Engineer: This site asks a binder to cover aromatic side chains on beta strands while satisfying the charges around them. The target is an AbrB/MazE/SpoVT family DNA-binding domain-containing protein, possibly just one domain of it.

Target sequence: MLKNRALVVPKSNKAQQIFAKYLNNKNEVIVEAIKGNRIFVSAPDYPDFWFWVDRLEGGDDDWQIQLLNGRL

Starting nanobody: QVQLVESGGGLVQAGGSLRLSCAASRRLTSDYIIAWFRQAPGKEREFVAKILLRGGIITYGDSVKGRFTISRDNAEYLVYLQMDSLKPEDTAVYYCAAANIDRVKYGTSSSFYWGQGTQVTVSS

The predicted pose of the binder on its target:
Amino acid sequence: MLKNRALVVPKSNKAQQIFAKYLNNKNEVIVEAIKGNRIFVSAPDYPDFWFWVDRLEGGDDDWQIQLLNGRL
Amino acid sequence: QVQLVESGGGLVQAGGSLRLSCAASRRLTSDYIIAWFRQAPGKEREFVAKILLRGGIITYGDSVKGRFTISRDNAEYLVYLQMDSLKPEDTAVYYCAAANIDRVKYGTSSSFYWGQGTQVTVSS
């Protein structure tokens, strides 16, 4: 079963460090769940590393996120 | 704080099956990720499977995909790992781990509560 994907862009110094270390400078993350305005994602190369991103107006302090409209 | 106890490990011949259980000290709400990891002697800990209890989203490690199945008890404190078509390479200590995704923004293996492990040995 294919999982939904999303693209993340780091917006903070902390997010840039995570982007380099846990995402290997790749924008694509796995969408694990959506709970209200929070999107829970995991790193493709580090499956036990996860975080959430707030997608509402005002957004997330660390990340911009876009859900991919690709195939499941 | 969650305490986890694994059970169901043992010795099994290649091609056989085992079911591991993970019992939690409190009810596992939908805000938990439950995961199985394993570690063979002299090797790094390897991700096996995880389930996000909200929505039942499941991920498997490539080495076990198609052979292992993670599941949960509907109302209760248990998560299972059904292991079929076992190979000698599956020999390891298997750990259950849990994290509440609402408590921290970023989680790693260090953010998990860990069980003490159960030994699985697959003989040829």

Analyst: All the structures and binding effects we discuss are computed, not measured. Numbering runs sequentially along each chain rather than by an antibody scheme.

Engineer: In the binder's CDR3, F112 only grazes target D48 and W50. Does F112Y bind worse than the starting design?

Analyst: No, it is predicted to bind better and becomes the current lead. Tyrosine hydrogen-bonds to W50, so the added hydroxyl probably turns a loose contact into a specific one.

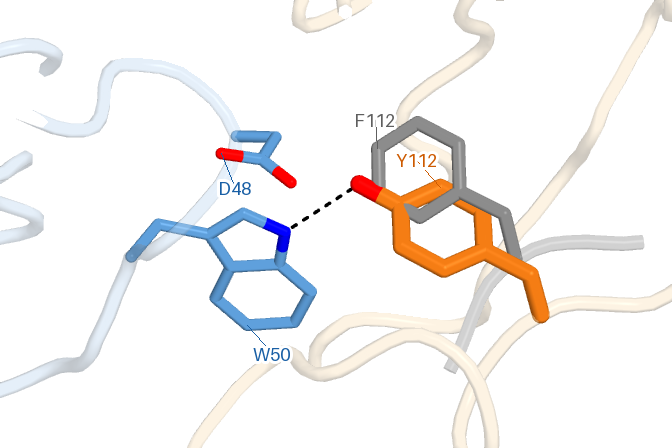
F112Y beside target D48 and W50, with the old side chain gray, the new one orange and target residues blue. Dashes in these pictures mark polar contacts in a single prediction; some don't hold up in repeat predictions, and the text doesn't count them.

Engineer: Binder D102, in CDR3, forms a salt bridge with target R38. Would D102Q disrupt binding?

Analyst: No, predicted binding looks undisturbed. Glutamine only brushes R38, suggesting that the charge pair adds little overall. The lead keeps D102.

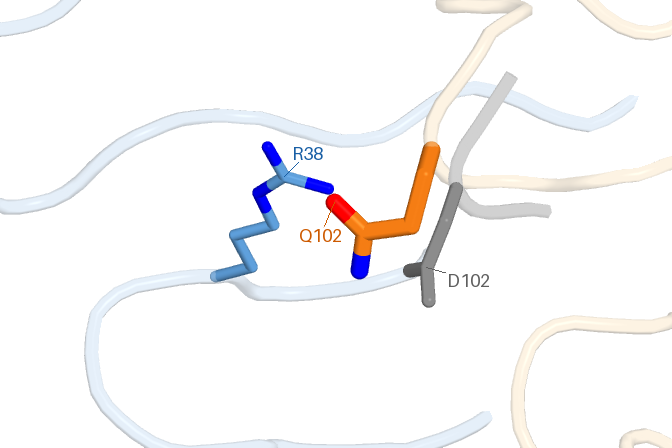
D102Q beside target R38.

Engineer: Binder S109, also in CDR3, has no lasting target contact. Should I expect S109P to leave binding intact, or change it?

Analyst: Expect a change for the better, so proline joins the lead. It makes no lasting contact either, leaving the gain unexplained by contacts. Its ring may restrict the loop to a useful shape.

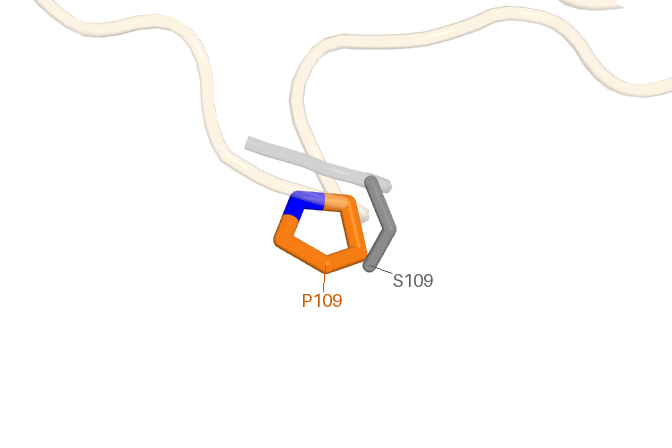
S109P, with no target residue close enough to show.

Engineer: I101 in the binder's CDR3 rests against target W50 and W52, with a backbone hydrogen bond to W52. What is the expected affinity change for I101L?

Analyst: None to speak of is predicted, and I101 stays. Leucine keeps the backbone bond and lies against target F40 and W50, apparently an even trade of hydrophobic contacts.

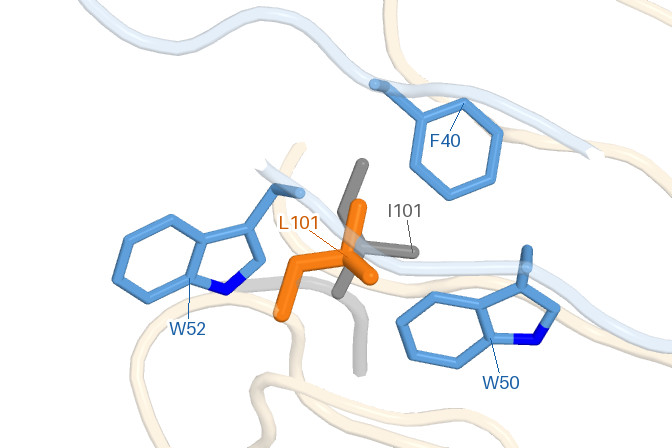
I101L among target F40, W50 and W52.

Engineer: Binder Y106, in CDR3, nestles against target K14, I18 and F51 and hydrogen-bonds to D62 and W63. Is the Y106L mutant worse than the current lead?

Analyst: Yes, it is predicted to bind far worse, so tyrosine stays. No reliable bound arrangement emerges, so the new contacts are unknown. Losing both ring and hydroxyl is a plausible cause.

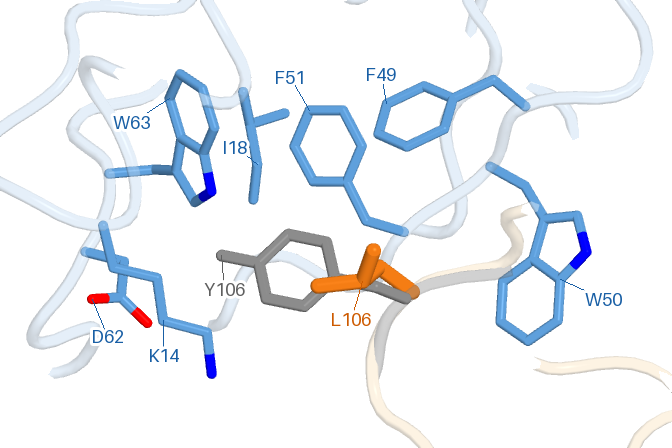
Y106L with target K14, I18, F51, D62 and W63.

Engineer: In the binder's CDR1, I33 touches target W50. Would I33V disrupt binding?

Analyst: No, modelled binding is about the same, and the lead keeps I33. Valine still reaches W50, so the extra carbon seems dispensable. Binder I101 also gains a backbone hydrogen bond to target R38.

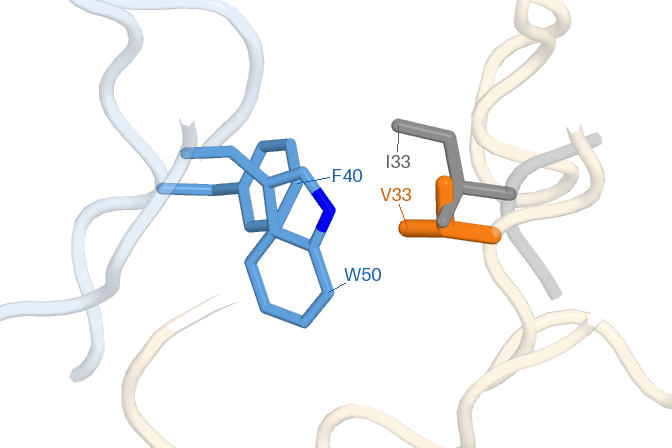
I33V near target F40 and W50.

Engineer: Binder V104, in CDR3, also leans on target W50. Should V104Y leave binding intact, or change it?

Analyst: The prediction is a change for the better, making this mutant the current lead. Tyrosine still contacts W50. Binder T59 gains contact with target P47, while binder D31 and R54 lose their salt bridge and packing, respectively, with target K35. A broad ring may cover tryptophan better than valine does.

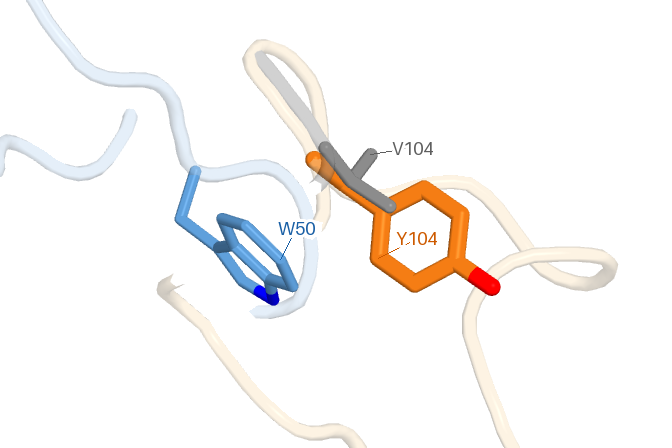
V104Y beside target W50.

Engineer: With that new binder tyrosine against target W50, what affinity change is expected for Y104F?

Analyst: Essentially none is predicted, so Y104 stays. Phenylalanine keeps the W50 contact, suggesting that the ring matters here more than the hydroxyl.

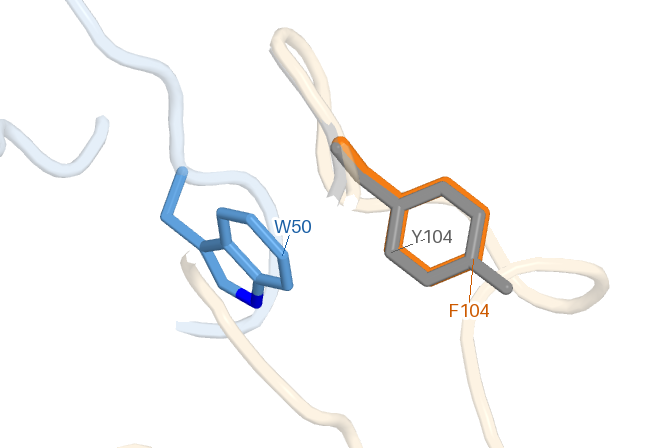
Y104F beside target W50.

Engineer: G107 in the binder's CDR3 hydrogen-bonds to target W50, backbone to backbone. Is the binder worse after G107L?

Analyst: Yes, computed binding is far worse, and glycine stays. Leucine keeps that bond and adds packing against target F40 and W50. Other contacts appear too, but binder K50 loses its hydrogen bond to the target P47 backbone, and binder F47 and L52 lose target D48 and E32, respectively. The added bulk probably shifts a close fit.

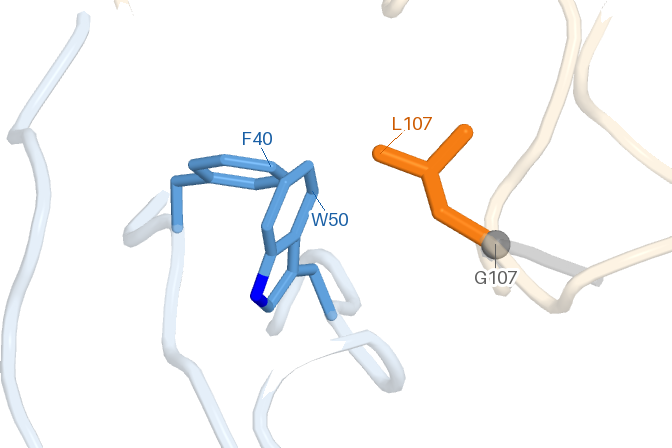
G107L beside target F40 and W50.

Engineer: Binder I57, in CDR2, lies against target E32. Would I57V disrupt binding?

Analyst: No, it looks undisturbed in the prediction. Valine touches target E32 and K3, so a smaller branched residue appears sufficient. The lead retains I57.

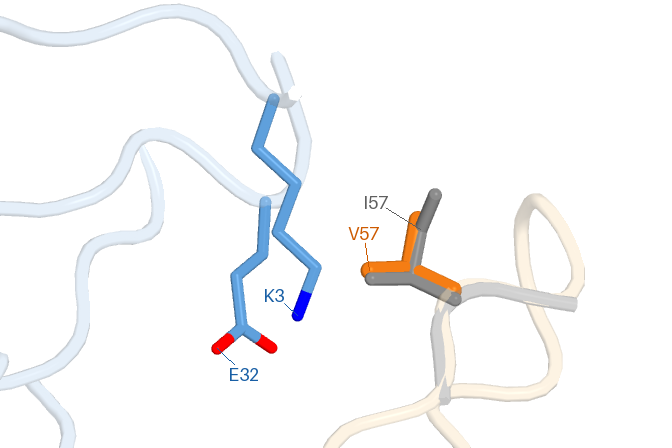
I57V near target K3 and E32.

Engineer: R54 in the binder's CDR2 puts a positive charge near another, target K35. Should I expect R54K to change binding?

Analyst: Expect it to stay intact, with R54 remaining in the lead. Lysine just skims target I34 and preserves the charge, which may be why little changes.

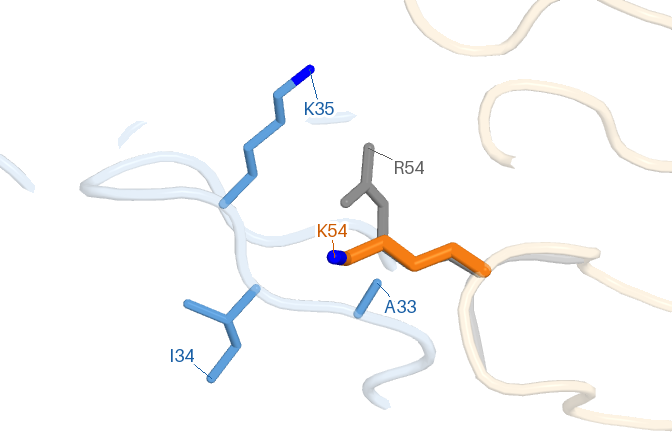
R54K near target A33, I34 and K35.

Engineer: Back in CDR3, binder Y112 hydrogen-bonds to target W50. What is the expected affinity change for Y112Q?

Analyst: A large predicted decrease, so Y112 stays. Glutamine holds no stable target contact. Among other shifts, binder D31 regains its salt bridge to target K35, while binder I101 loses its backbone bond to target W52. Glutamine is polar but probably lacks the reach and rigidity to replace tyrosine.

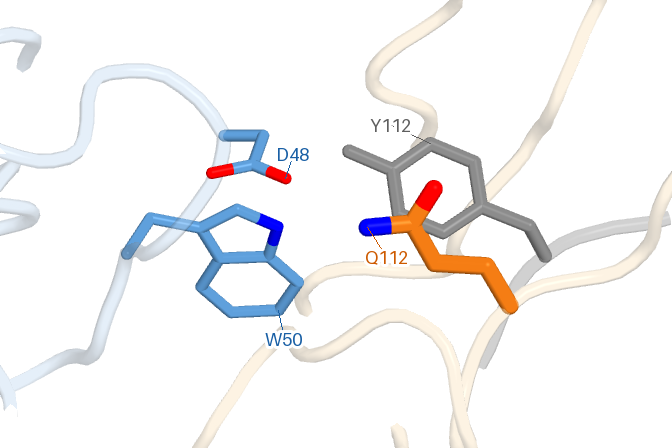
Y112Q near target D48 and W50.

Engineer: Y112R replaces the same W50-bonding tyrosine with a long, charged side chain. Is that mutant worse than the current lead?

Analyst: Yes, it is predicted to bind far worse and is not kept. Arginine bonds to the target D48 backbone instead of W50, and several other contacts rearrange. A hydrogen bond elsewhere seems no substitute for a hydroxyl held beside W50.

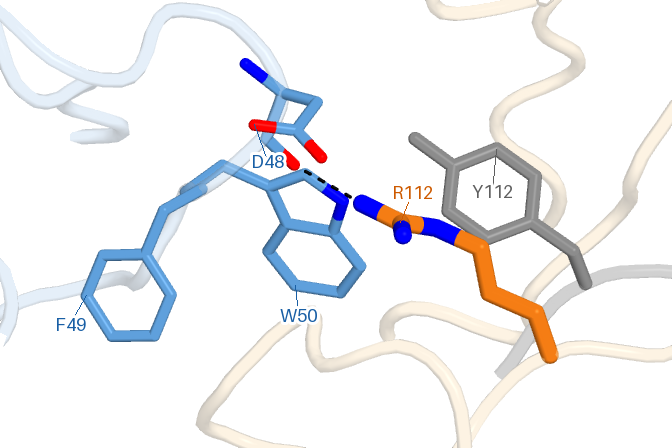
Y112R near target D48, F49 and W50.

Engineer: Would R54Y, which removes the binder's CDR2 charge near target K35, disrupt binding?

Analyst: No, computed binding is about the same, and R54 stays. Tyrosine settles against target A33 and K35. Among other changes, binder D31 regains its salt bridge with K35, while binder K50 loses its own with target E32. Gains and losses may cancel.

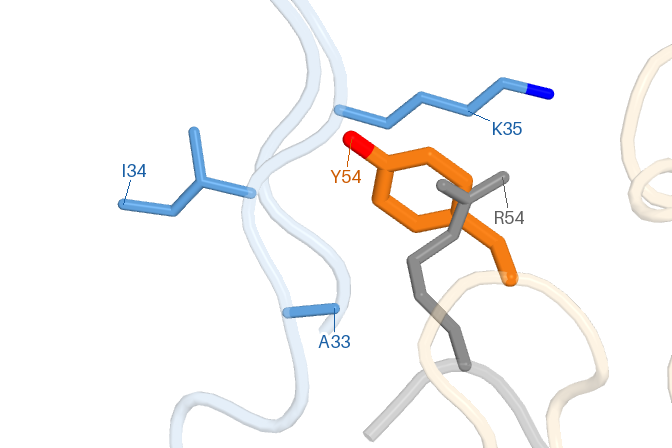
R54Y near target A33, I34 and K35.

Engineer: Binder N100, in CDR3, makes no persistent target contact. Should N100D leave binding intact, or change it?

Analyst: It is predicted to leave it intact, and the lead keeps N100. Aspartate finds no regular target partner either, so its charge probably has little to act on.

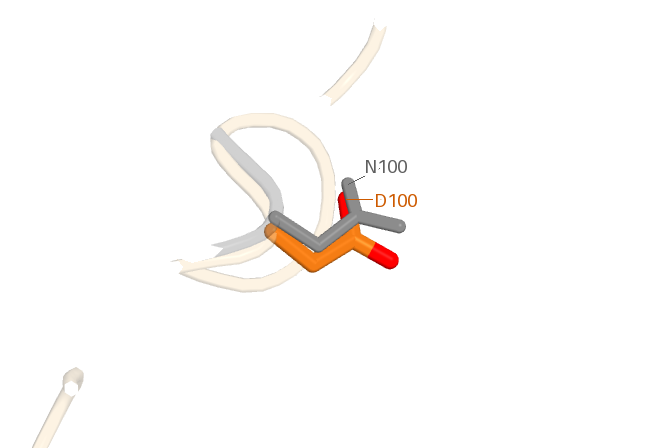
N100D, with no target residue close enough to show.

Engineer: In the current lead, CDR3's Y106 sits against target K14, I18, F49 and F51 and hydrogen-bonds to D62 and W63. What affinity change is expected for Y106V?

Analyst: A large decrease is predicted, so the lead is unchanged. Of those partners, valine keeps only F49, and binder Y104 also loses contact with target W50. Valine is probably too short for this pocket, and its side chain cannot hydrogen-bond.

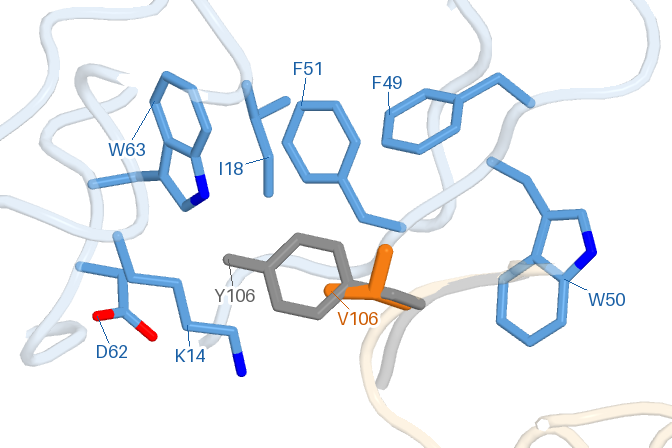
Y106V with target K14, I18, F49, F51, D62 and W63.

Engineer: Y106M puts a flexible side chain, longer than valine's, in place of that same binder tyrosine. Does it bind worse than the current lead?

Analyst: Yes, modelled binding is far worse, and Y106 stays. Methionine reaches target I18, F49 and F51 but loses K14 and the hydrogen bonds to D62 and W63. Hydrophobic packing alone appears insufficient, although no mutation here separates the ring's role from the hydroxyl's.

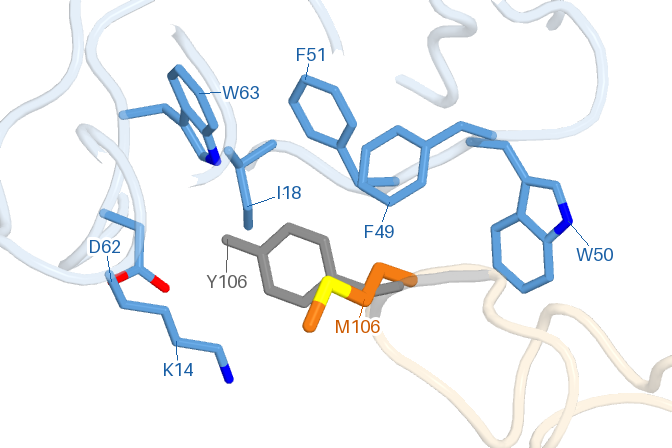
Y106M with target K14, I18, F49, F51, D62 and W63.

Engineer: Which design is best overall?

Analyst: V104Y+S109P+F112Y, which is predicted to bind far better than the start and has a confidently modelled interface.

Final sequence: QVQLVESGGGLVQAGGSLRLSCAASRRLTSDYIIAWFRQAPGKEREFVAKILLRGGIITYGDSVKGRFTISRDNAEYLVYLQMDSLKPEDTAVYYCAAANIDRYKYGTPSSYYWGQGTQVTVSS

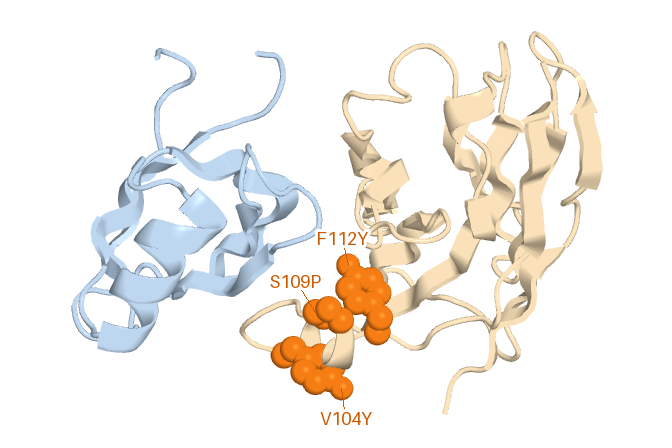
The final complex, with the target pale blue, the binder pale orange and the V104Y+S109P+F112Y side chains as orange spheres.

Engineer: What does this target want from a binder?

Analyst: The predictions favor a CDR3 that pairs its backbone, at K105 and G107, with target W52 and W50. Around that pairing, they favor binder tyrosine 106 for packing and hydrogen bonds to target D62 and W63, an aromatic ring at binder 104 against target W50, and binder tyrosine 112 to hydrogen-bond to that tryptophan. Proline at binder 109 helps too, perhaps by shaping the loop.

The similar hydrophobic residues tried at binder 33, 57 and 101 are tolerated without predicted gain, as are the charge changes at 54, 100 and 102. The predictions argue against leucine's bulk at binder 107, aliphatic replacements at 106, and glutamine or arginine at 112, even when new contacts appear elsewhere.